The binder covers an acidic patch on bacterial glutathione reductase, where aspartates and a glutamate lie around a tryptophan on a strand, with a second tryptophan and a tyrosine on nearby helices.

Target sequence: MTDTYEQLKNLFEDEQTIDDLWDSGDIVWIDWREDDEDIISYFNDLLEERVEVQTIDNAKPYGPDIVLSKAGKQFQIPYGQEKDRDTTIKYFNDFVKEEYGVRWFVESLGDDTLGFIVLPAAEWQKLEDDFGEQTVRYYFAPIDLETKMFDLDVSEVSSLIELRAATKEVK

Starting sequence of the 85-residue minibinder: NEKLEFYKKKYEELLAAFEKFMKDPDNDEDVDAGRDLIKEIFSDKEDRQLYLREKKKIADGDYSYREKVFRAGLLVLELLIKKLQ

A model of the two together, with the target as the first chain:
């Protein structure tokens, strides 16, 4: 089990250790203005086998396109009219999803900087088996291709905060 | 040494950027320039992650916008001073 897994296990055994998680270095911090290549590099450093990254010059104002490659699998991230942080994160996670999960640290909700945790998929599954799916996902939300994180507007953030408060009260 | 002179120069640039911001905190161009300068200074992964982590604590605190920016500016200067030591 990774050191990050043990830190999260400690959190679920005693929620008062959440400050230790914030101070740990287990969280990948991403600012809204981060370069997409750097975001991928931060996640990539946490993998046992790195994803190869190629940039393609496209003459677009938002910068080059990005191609992910690993073990014969290749995938170009499908940016729309402009690059965005959610697209980079969602498709990197989808590309590695058989081996790893990138999850959103929901306590970091709001503002320009969000936190993310990378674990082997089996380690996420073990946490959920041991502590319950709802308990784990309350803090570490799975990411799919429809997830909004940086793209949430003020109203959506407020609604999510209210939902989380209601969920915590039931527990 | 060359690293010391680099960080001394960046310290002076940060002070100038901070002073411009304090005069007109709504100037988006000055805010963007300040953020770009911070990213240049803390481009190493470990430094960047430390900056973002500590800035997030300020952002989540119960401070006014002006207090948050002031505290973030002090954080940047404090971290830069540590690199000079």
């Amino acid at each position: 089990m990774t050191d990050t897994y043990e830190q999260l296990k400690n959190l679920f055994e005693d929620e008062q250790t959440i400050d230790d998680l914030w101070d740990s270095g287990d969280i990948v911090w991403i600012d809204w203005r981060e370069d997409d290549e750097d975001i991928i590099s931060y996640f990539n450093d946490l993998l046992e086998e790195r994803v190869e990254v190629q940039t393609i010059d496209n003459a677009k104002p938002y910068g080059p396109d990005i191609v992910l490659s690993k073990a014969g699998k290749q995938f170009q991230i499908p940016y729309g009219q402009e690059k965005d942080r959610d697209t980079t994160i969602k498709y990197f996670n989808d590309f590695v999803k058989e081996e790893y999960g990138v999850r959103w640290f929901v306590e970091s909700l709001g503002d320009d900087t969000l936190g993310f945790i990378v674990l082997p998929a089996a380690e996420w599954q073990k946490l959920e088996d041991d502590f319950g799916e709802q308990t784990v996902r309350y803090y570490f939300a799975p990411i799919d291709l429809e997830t909004k994180m940086f793209d949430l507007d003020v109203s959506e953030v407020s609604s999510l905060i209210e939902l989380r408060a209601a969920t915590k009260e039931v527990k | 040494n060359e690293k010391l002179e680099f960080y001394k120069k960046k310290y002076e640039e940060l002070l100038a950027a901070f002073e411009k911001f304090m005069k007109d905190p709504d100037n988006d161009e000055d805010v963007d320039a300040g953020r770009d300068l911070i990213k240049e200074i803390f481009s190493d992964k470990e430094d960047r992650q430390l900056y973002l982590r500590e800035k997030k604590k300020i952002a989540d605190g119960d401070y006014s916008y002006r207090e948050k920016v002031f505290r973030a500016g002090l954080l940047v200067l404090e971290l830069l001073i540590k690199k000079l030591q």

The binder lays helix 3 across the target's Trp29, while helix 2 reaches toward the loop carrying target Arg33 and Asp35. Each trial alters the template, meaning the best design so far, and substitutions always refer to binder residues. All structures, and all verdicts on whether binding improves, weakens or holds, are computed rather than measured.

## Trial 1: Position 48

Changing Arg48 to Met on helix 3 is computed to be strongly unfavorable. Arginine forms a salt bridge with target Glu34, and without it the binder has no reliable placement. Methionine is long and flexible but neutral, which suggests that reach alone is not enough.

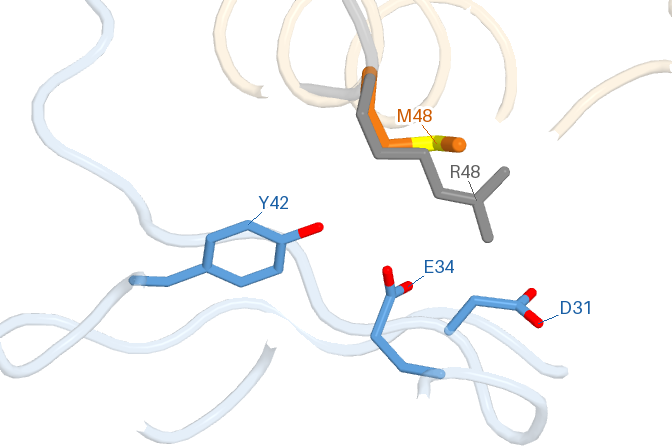
Arg48 (gray) to Met (orange), overlaid on the template's pose, with target Asp31, Glu34 and Tyr42 in blue. Here and below, any dashes link polar atoms that lie close in one sampled model; only those that persist from model to model count as bonds in the text.

## Trial 2: Position 49

Gln49 to Tyr, one residue along, is computed to be highly unfavorable. Glutamine rests against target Trp29 and hydrogen-bonds to its backbone. The variant cannot be docked with confidence, perhaps because a rigid ring cannot reproduce the amide's bonding geometry.

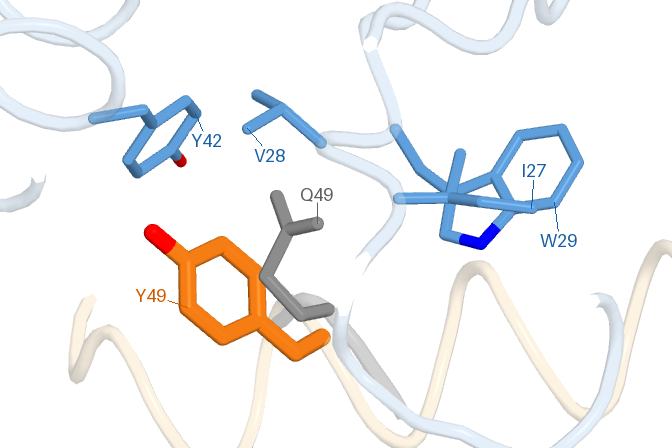
Gln49 to Tyr, overlaid on the template's pose near target Val28, Trp29 and Tyr42.

## Trial 3: Position 66

On helix 4, Arg66 to Tyr is computed to be favorable. Arginine has no lasting target contact, and tyrosine only grazes target Arg33, so the local contacts do not explain the gain.

Elsewhere, binder Lys56 gains packing and a salt bridge with target Asp111, and binder Tyr65 gains a hydrogen bond to target Asp112. On helix 2, binder Asp32 and Arg35 lose their salt bridges to target Arg33 and Asp112, respectively. The binder may be settling a little differently. This variant becomes the template.

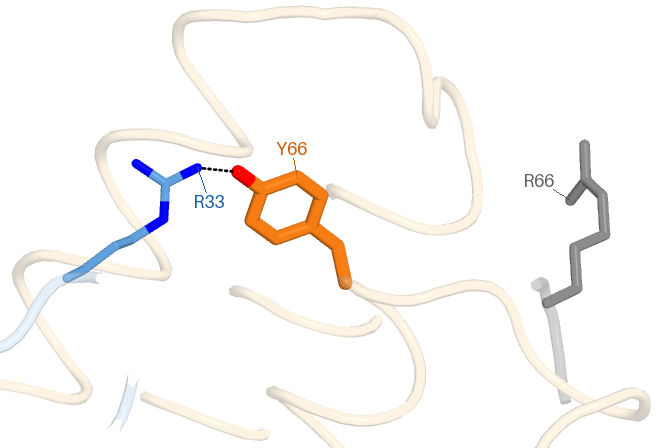
Arg66 to Tyr beside target Arg33, with the earlier binder overlaid on the new pose.

## Trial 4: Positions 35, 52 and 55

Together, Arg35 to Gly, Leu52 to Arg and Lys55 to Arg are computed to be strongly unfavorable. In the template, Arg35 lies against target Arg33, Leu52 covers target Trp29, Asp31 and Thr113, and Lys55 pairs with target Asp31 and Asp112. No dependable complex emerges. Glycine may loosen helix 2, or the arginines may crowd the interface, but these effects cannot be separated.

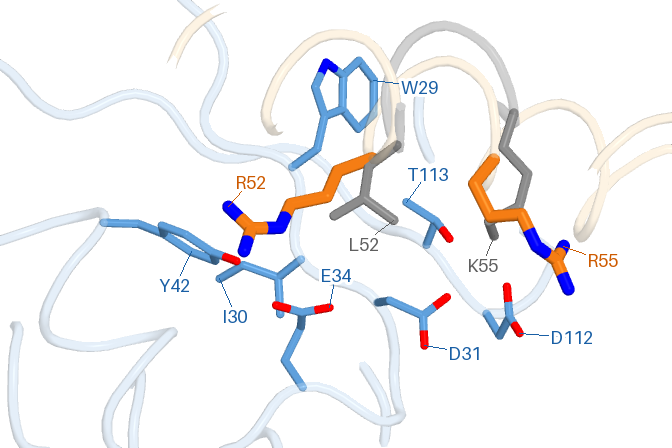
Leu52 to Arg and Lys55 to Arg, overlaid on the template's pose near target Trp29, Asp31 and Asp112.

## Trial 5: Positions 49, 53 and 56

Gln49 to Ile, Arg53 to Leu and Lys56 to Ile give a very unfavorable computed result. All three original side chains touch target Trp29 and hydrogen-bond to the target's backbone. Their hydrocarbon replacements cannot make such bonds, which may be why the binder's position becomes uncertain.

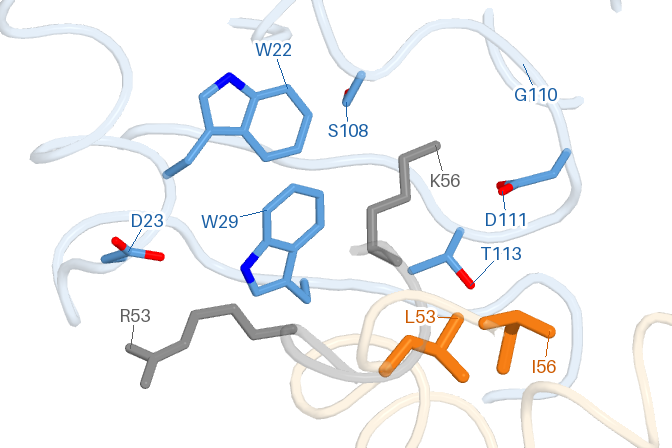
Lys56 to Ile and Arg53 to Leu, overlaid on the template's pose near target Trp22, Asp23 and Trp29.

## Trial 6: Position 56

Lys56 to Asn is computed to be unfavorable by a wide margin. Lysine stretches along target Trp22 and Trp29, bonds to the backbone of Ser108 and Thr113, and pairs with Asp111. Asparagine keeps only the Trp29 contact, and may leave a polar amide poorly satisfied. Binder Leu52 also loses target Asp31, while binder Tyr65 shifts its hydrogen bond from target Asp112 to Asp31.

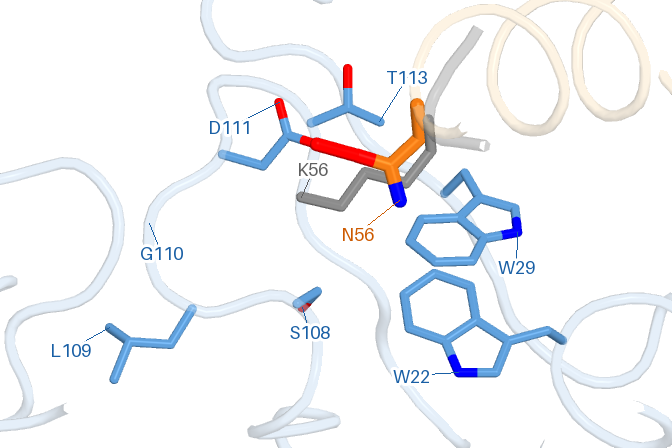
Lys56 to Asn among target Trp22, Trp29, Ser108 and Asp111.

## Trial 7: Position 48

The computed effect of Arg48 to Tyr is strongly unfavorable. Tyrosine cannot form the salt bridge to target Glu34, and no clear binding mode remains. As with methionine, the missing charge is a likely cause.

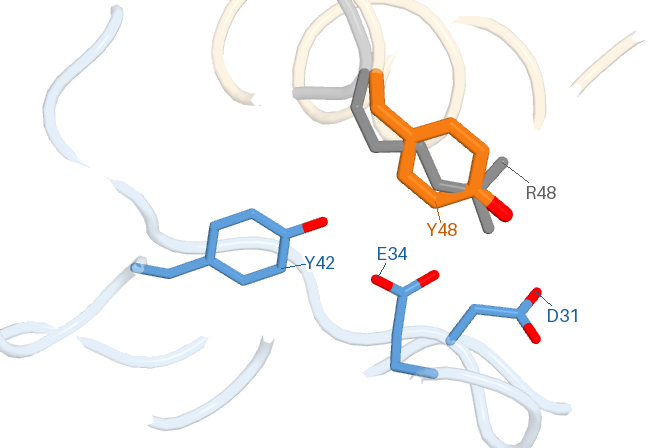
Arg48 to Tyr, overlaid on the template's pose near target Glu34 and Tyr42.

## Trial 8: Positions 45, 49 and 56

Combining Lys45 to Val, Gln49 to Asn and Lys56 to Asn is computed to be highly unfavorable. Lys45, on helix 3, bonds to target Ser41, leans on Tyr42 and pairs with Asp45. Valine lacks its charge and reach, and both asparagines are shorter than the residues they replace. The variant has no trustworthy placement, but Asn56 is already costly alone, so the other substitutions' share is unknown.

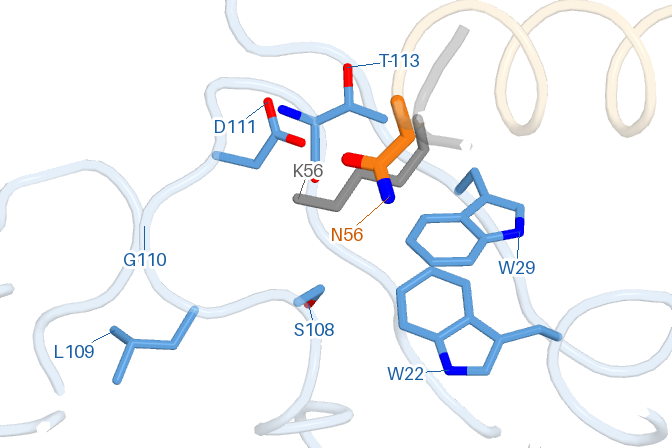
Lys56 to Asn, with target Trp22, Trp29, Asp111 and Thr113.

## Trial 9: Position 56

On its own, Lys56 to Ile is computed to be unfavorable. Isoleucine still touches target Trp22, Trp29 and Asp111, but gives up the backbone hydrogen bonds and the salt bridge. Nonpolar packing against the tryptophans may explain why it costs less than asparagine.

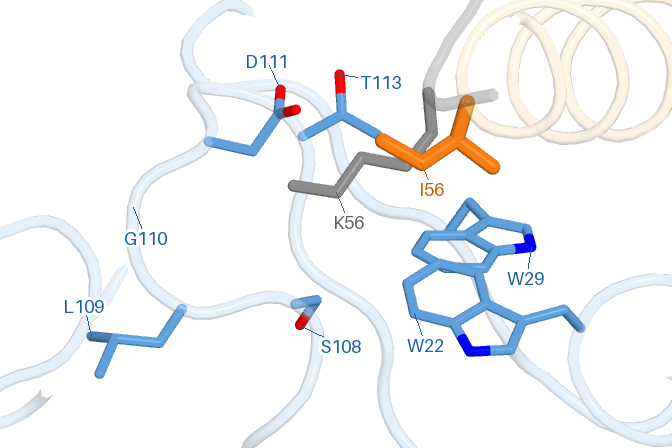
Lys56 to Ile beside target Trp22, Trp29 and Asp111.

## Trial 10: Position 53

Arg53 to Ala is computed to be very unfavorable. Arginine lies against target Asp23 and Trp29 and hydrogen-bonds to the backbone of Asp23 and Ser24. A methyl group offers neither that reach nor those bonds, plausibly why the binder finds no definite seat.

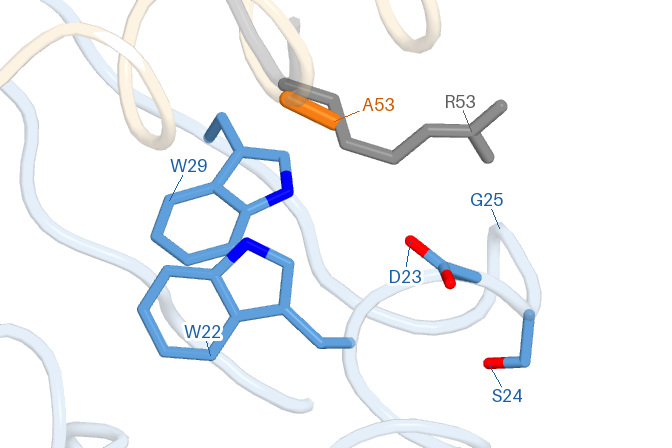
Arg53 to Ala near target Asp23, Ser24 and Trp29.

## Trial 11: Position 65

For Tyr65 to Val, on helix 4, the computed outcome is unfavorable. Tyrosine touches and hydrogen-bonds to target Asp112, whereas valine makes no persistent contact. Binder Lys39 gains a salt bridge to target Asp38, but binder Glu54 now sits near the like-charged target Asp23. That repulsion may add to the loss.

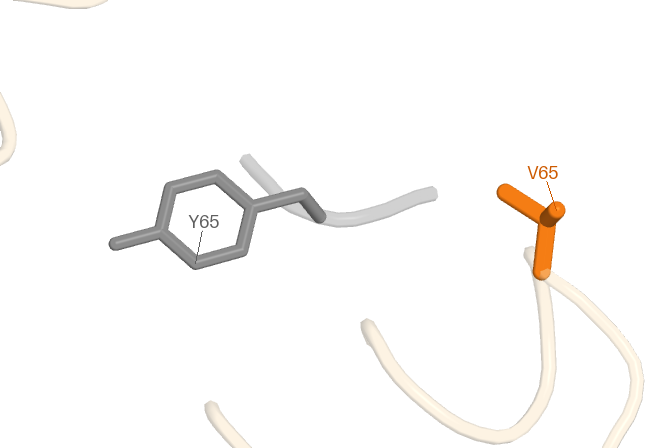
Tyr65 to Val, with the earlier binder overlaid on the new pose and no target residue close enough to draw.

## Trial 12: Position 49

Gln49 to His is computed to be strongly unfavorable. Histidine can hydrogen-bond, yet the complex is no longer confidently modelled. Reaching the backbone of target Trp29 seems to depend on glutamine's shape as well as its polarity.

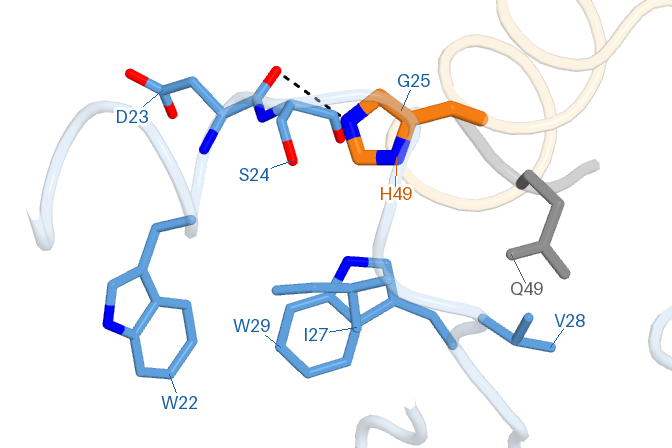
Gln49 to His near target Ile27, Val28 and Trp29.

## Trial 13: Positions 35, 48 and 49

As a set, Arg35 to Ile, Arg48 to His and Gln49 to Phe are computed to be highly unfavorable. Isoleucine removes a like charge beside target Arg33. However, mostly neutral histidine is a poor partner for target Glu34, and phenylalanine cannot hydrogen-bond to target Trp29. Those losses may account for the uncertain docking.

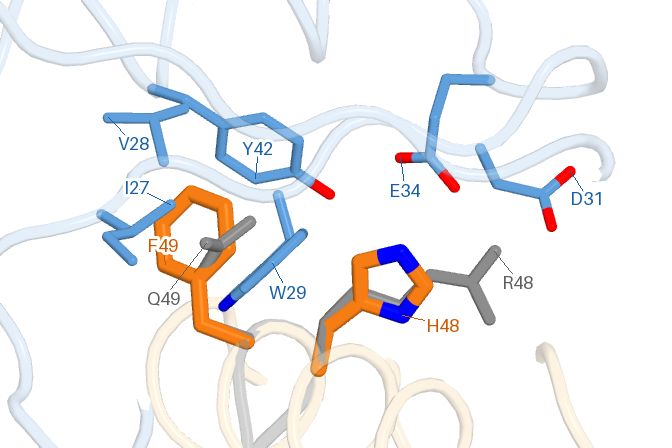
Arg48 to His and Gln49 to Phe, overlaid on the template's pose near target Trp29, Glu34 and Tyr42.

## Trial 14: Position 52

Leu52 to Tyr is computed to be unfavorable. Tyrosine keeps leucine's contacts with target Trp29, Asp31 and Thr113 and adds a hydrogen bond to Glu34. Binder Arg48 also gains bonds to target Asp38 and Tyr42, and binder Gln49 now touches that tyrosine. The contacts do not explain the result, a reminder that a busier interface need not be a better one.

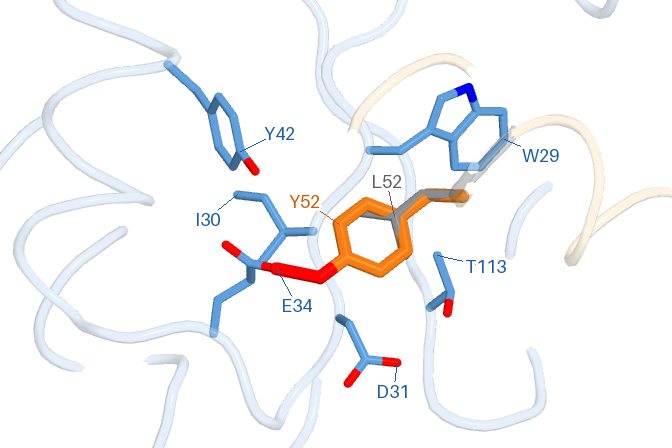
Leu52 to Tyr among target Trp29, Asp31, Glu34 and Thr113.

## Trial 15: Positions 48, 52 and 53

Arg48 to Lys, Leu52 to Gln and Arg53 to Ile are jointly computed to be very unfavorable. Lysine preserves the charge facing target Glu34, but glutamine brings polarity to a packing site on target Trp29, and isoleucine cannot bond to the backbone of target Asp23 and Ser24. No convincing arrangement results, and no single cause can be picked out.

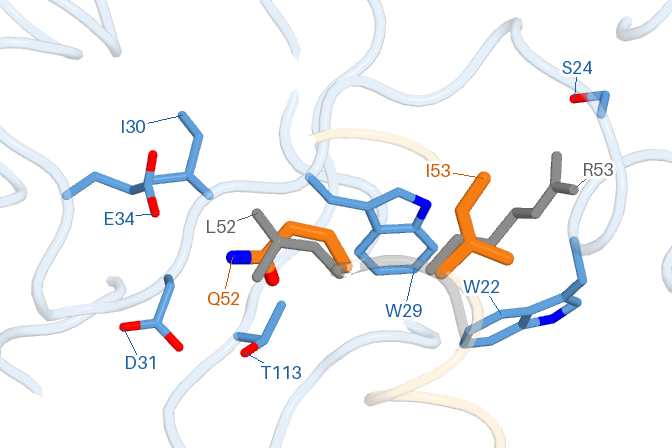
Leu52 to Gln and Arg53 to Ile, overlaid on the template's pose near target Ser24, Trp29 and Asp31.

## Trial 16: Positions 45, 52 and 56

With Lys45 to Leu, Leu52 to Met and Lys56 to Leu, the computed effect is strongly unfavorable. The charges that pair with target Asp45 and Asp111 disappear, and the side chain over target Trp29 changes shape. The binder cannot be reliably positioned, suggesting that these nonpolar groups do not make up the difference.

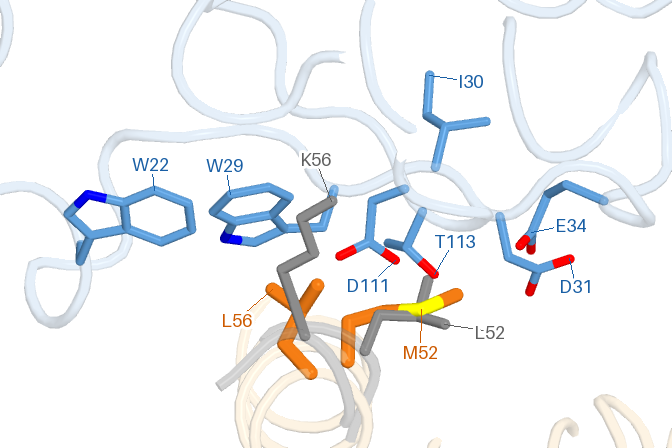
Lys56 to Leu and Leu52 to Met near target Trp22, Trp29 and Asp111.

## Trial 17: Positions 35, 49 and 56

Arg35 to Asp, Gln49 to Leu and Lys56 to Tyr are computed to be highly unfavorable. Aspartate could in principle attract target Arg33, but leucine forfeits the backbone bond to target Trp29, and tyrosine may be too bulky beside the target's tryptophans. With no credible model of the complex, these remain conjectures.

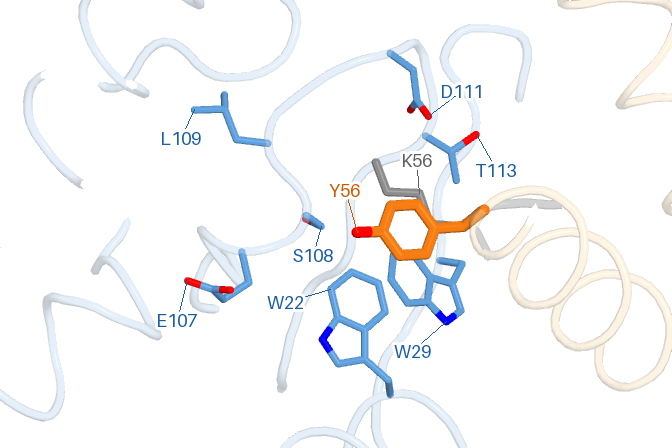
Lys56 to Tyr, overlaid on the template's pose near target Trp22, Trp29 and Asp111.

## Trial 18: Positions 54, 56 and 65

Together, Glu54 to Gln, Lys56 to Ala and Tyr65 to Ser are computed to be favorable. Position 54 has no lasting contact before or after. Ala56 keeps only the packing against target Trp29, and Ser65 merely brushes target Asp112, where tyrosine made a hydrogen bond. Binder Arg53 loses its bond to the backbone of target Asp23, while binder Lys68 takes over the salt bridge to target Asp111.

That new pairing may compensate for the missing lysine, and Gln54 removes a negative charge from a binder facing an acidic surface. None of the three substitutions is tested alone, so the credit belongs to the set, which is carried forward.

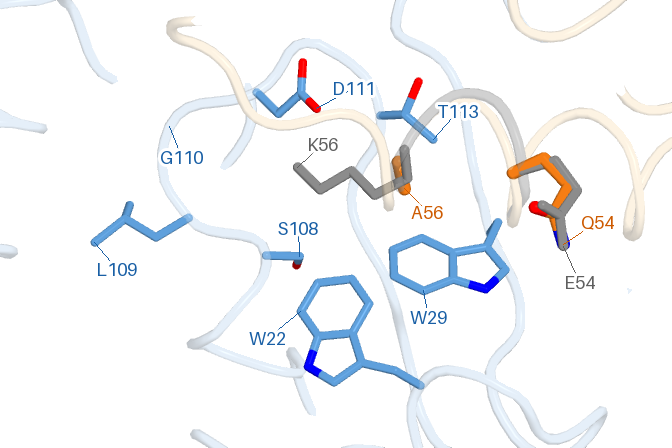
Lys56 to Ala and Glu54 to Gln, with target Trp22, Trp29 and Asp111.

## The resulting design

The best design is that of trial 18, predicted to improve on the start through Glu54 to Gln, Lys56 to Ala, Tyr65 to Ser and Arg66 to Tyr.

Final sequence: NEKLEFYKKKYEELLAAFEKFMKDPDNDEDVDAGRDLIKEIFSDKEDRQLYLRQKAKIADGDYSSYEKVFRAGLLVLELLIKKLQ

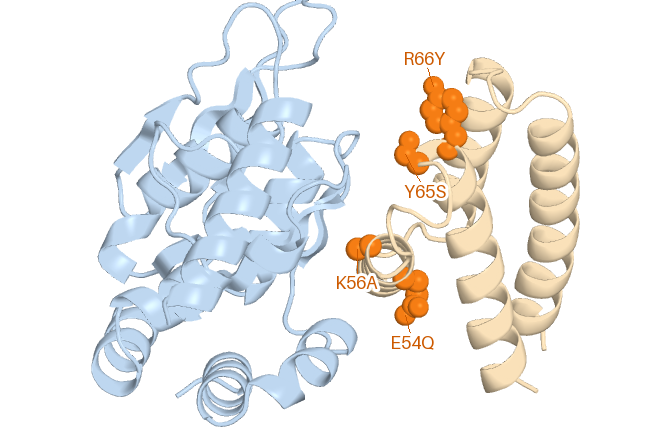
The whole final complex, with the target pale blue, the binder pale orange and the side chains that differ from the start as orange spheres.

## What this target wants

The predictions favor a positively charged helix 3 that surrounds target Trp29 and hydrogen-bonds to nearby backbone. Single substitutions give the clearest support for arginine at 48 facing target Glu34, glutamine at 49 bonding to the backbone of target Trp29, leucine at 52 packing against that tryptophan, and arginine at 53 reaching the backbone of target Ser24. Binder lysines 39, 45, 55, 57 and 68 add modelled salt bridges, though none is tested alone.

Position 56 depends on context: lysine is preferred to asparagine or isoleucine, yet alanine serves alongside Gln54 and Ser65, with Lys68 meeting target Asp111. Tyrosine is favored over arginine at 66 despite scant contact, so the edge of the interface is worth exploring. The predictions argue against neutral residues at 48, rings at 49, tyrosine at 52, truncation at 53, and trading several of helix 3's polar contacts for hydrophobic ones.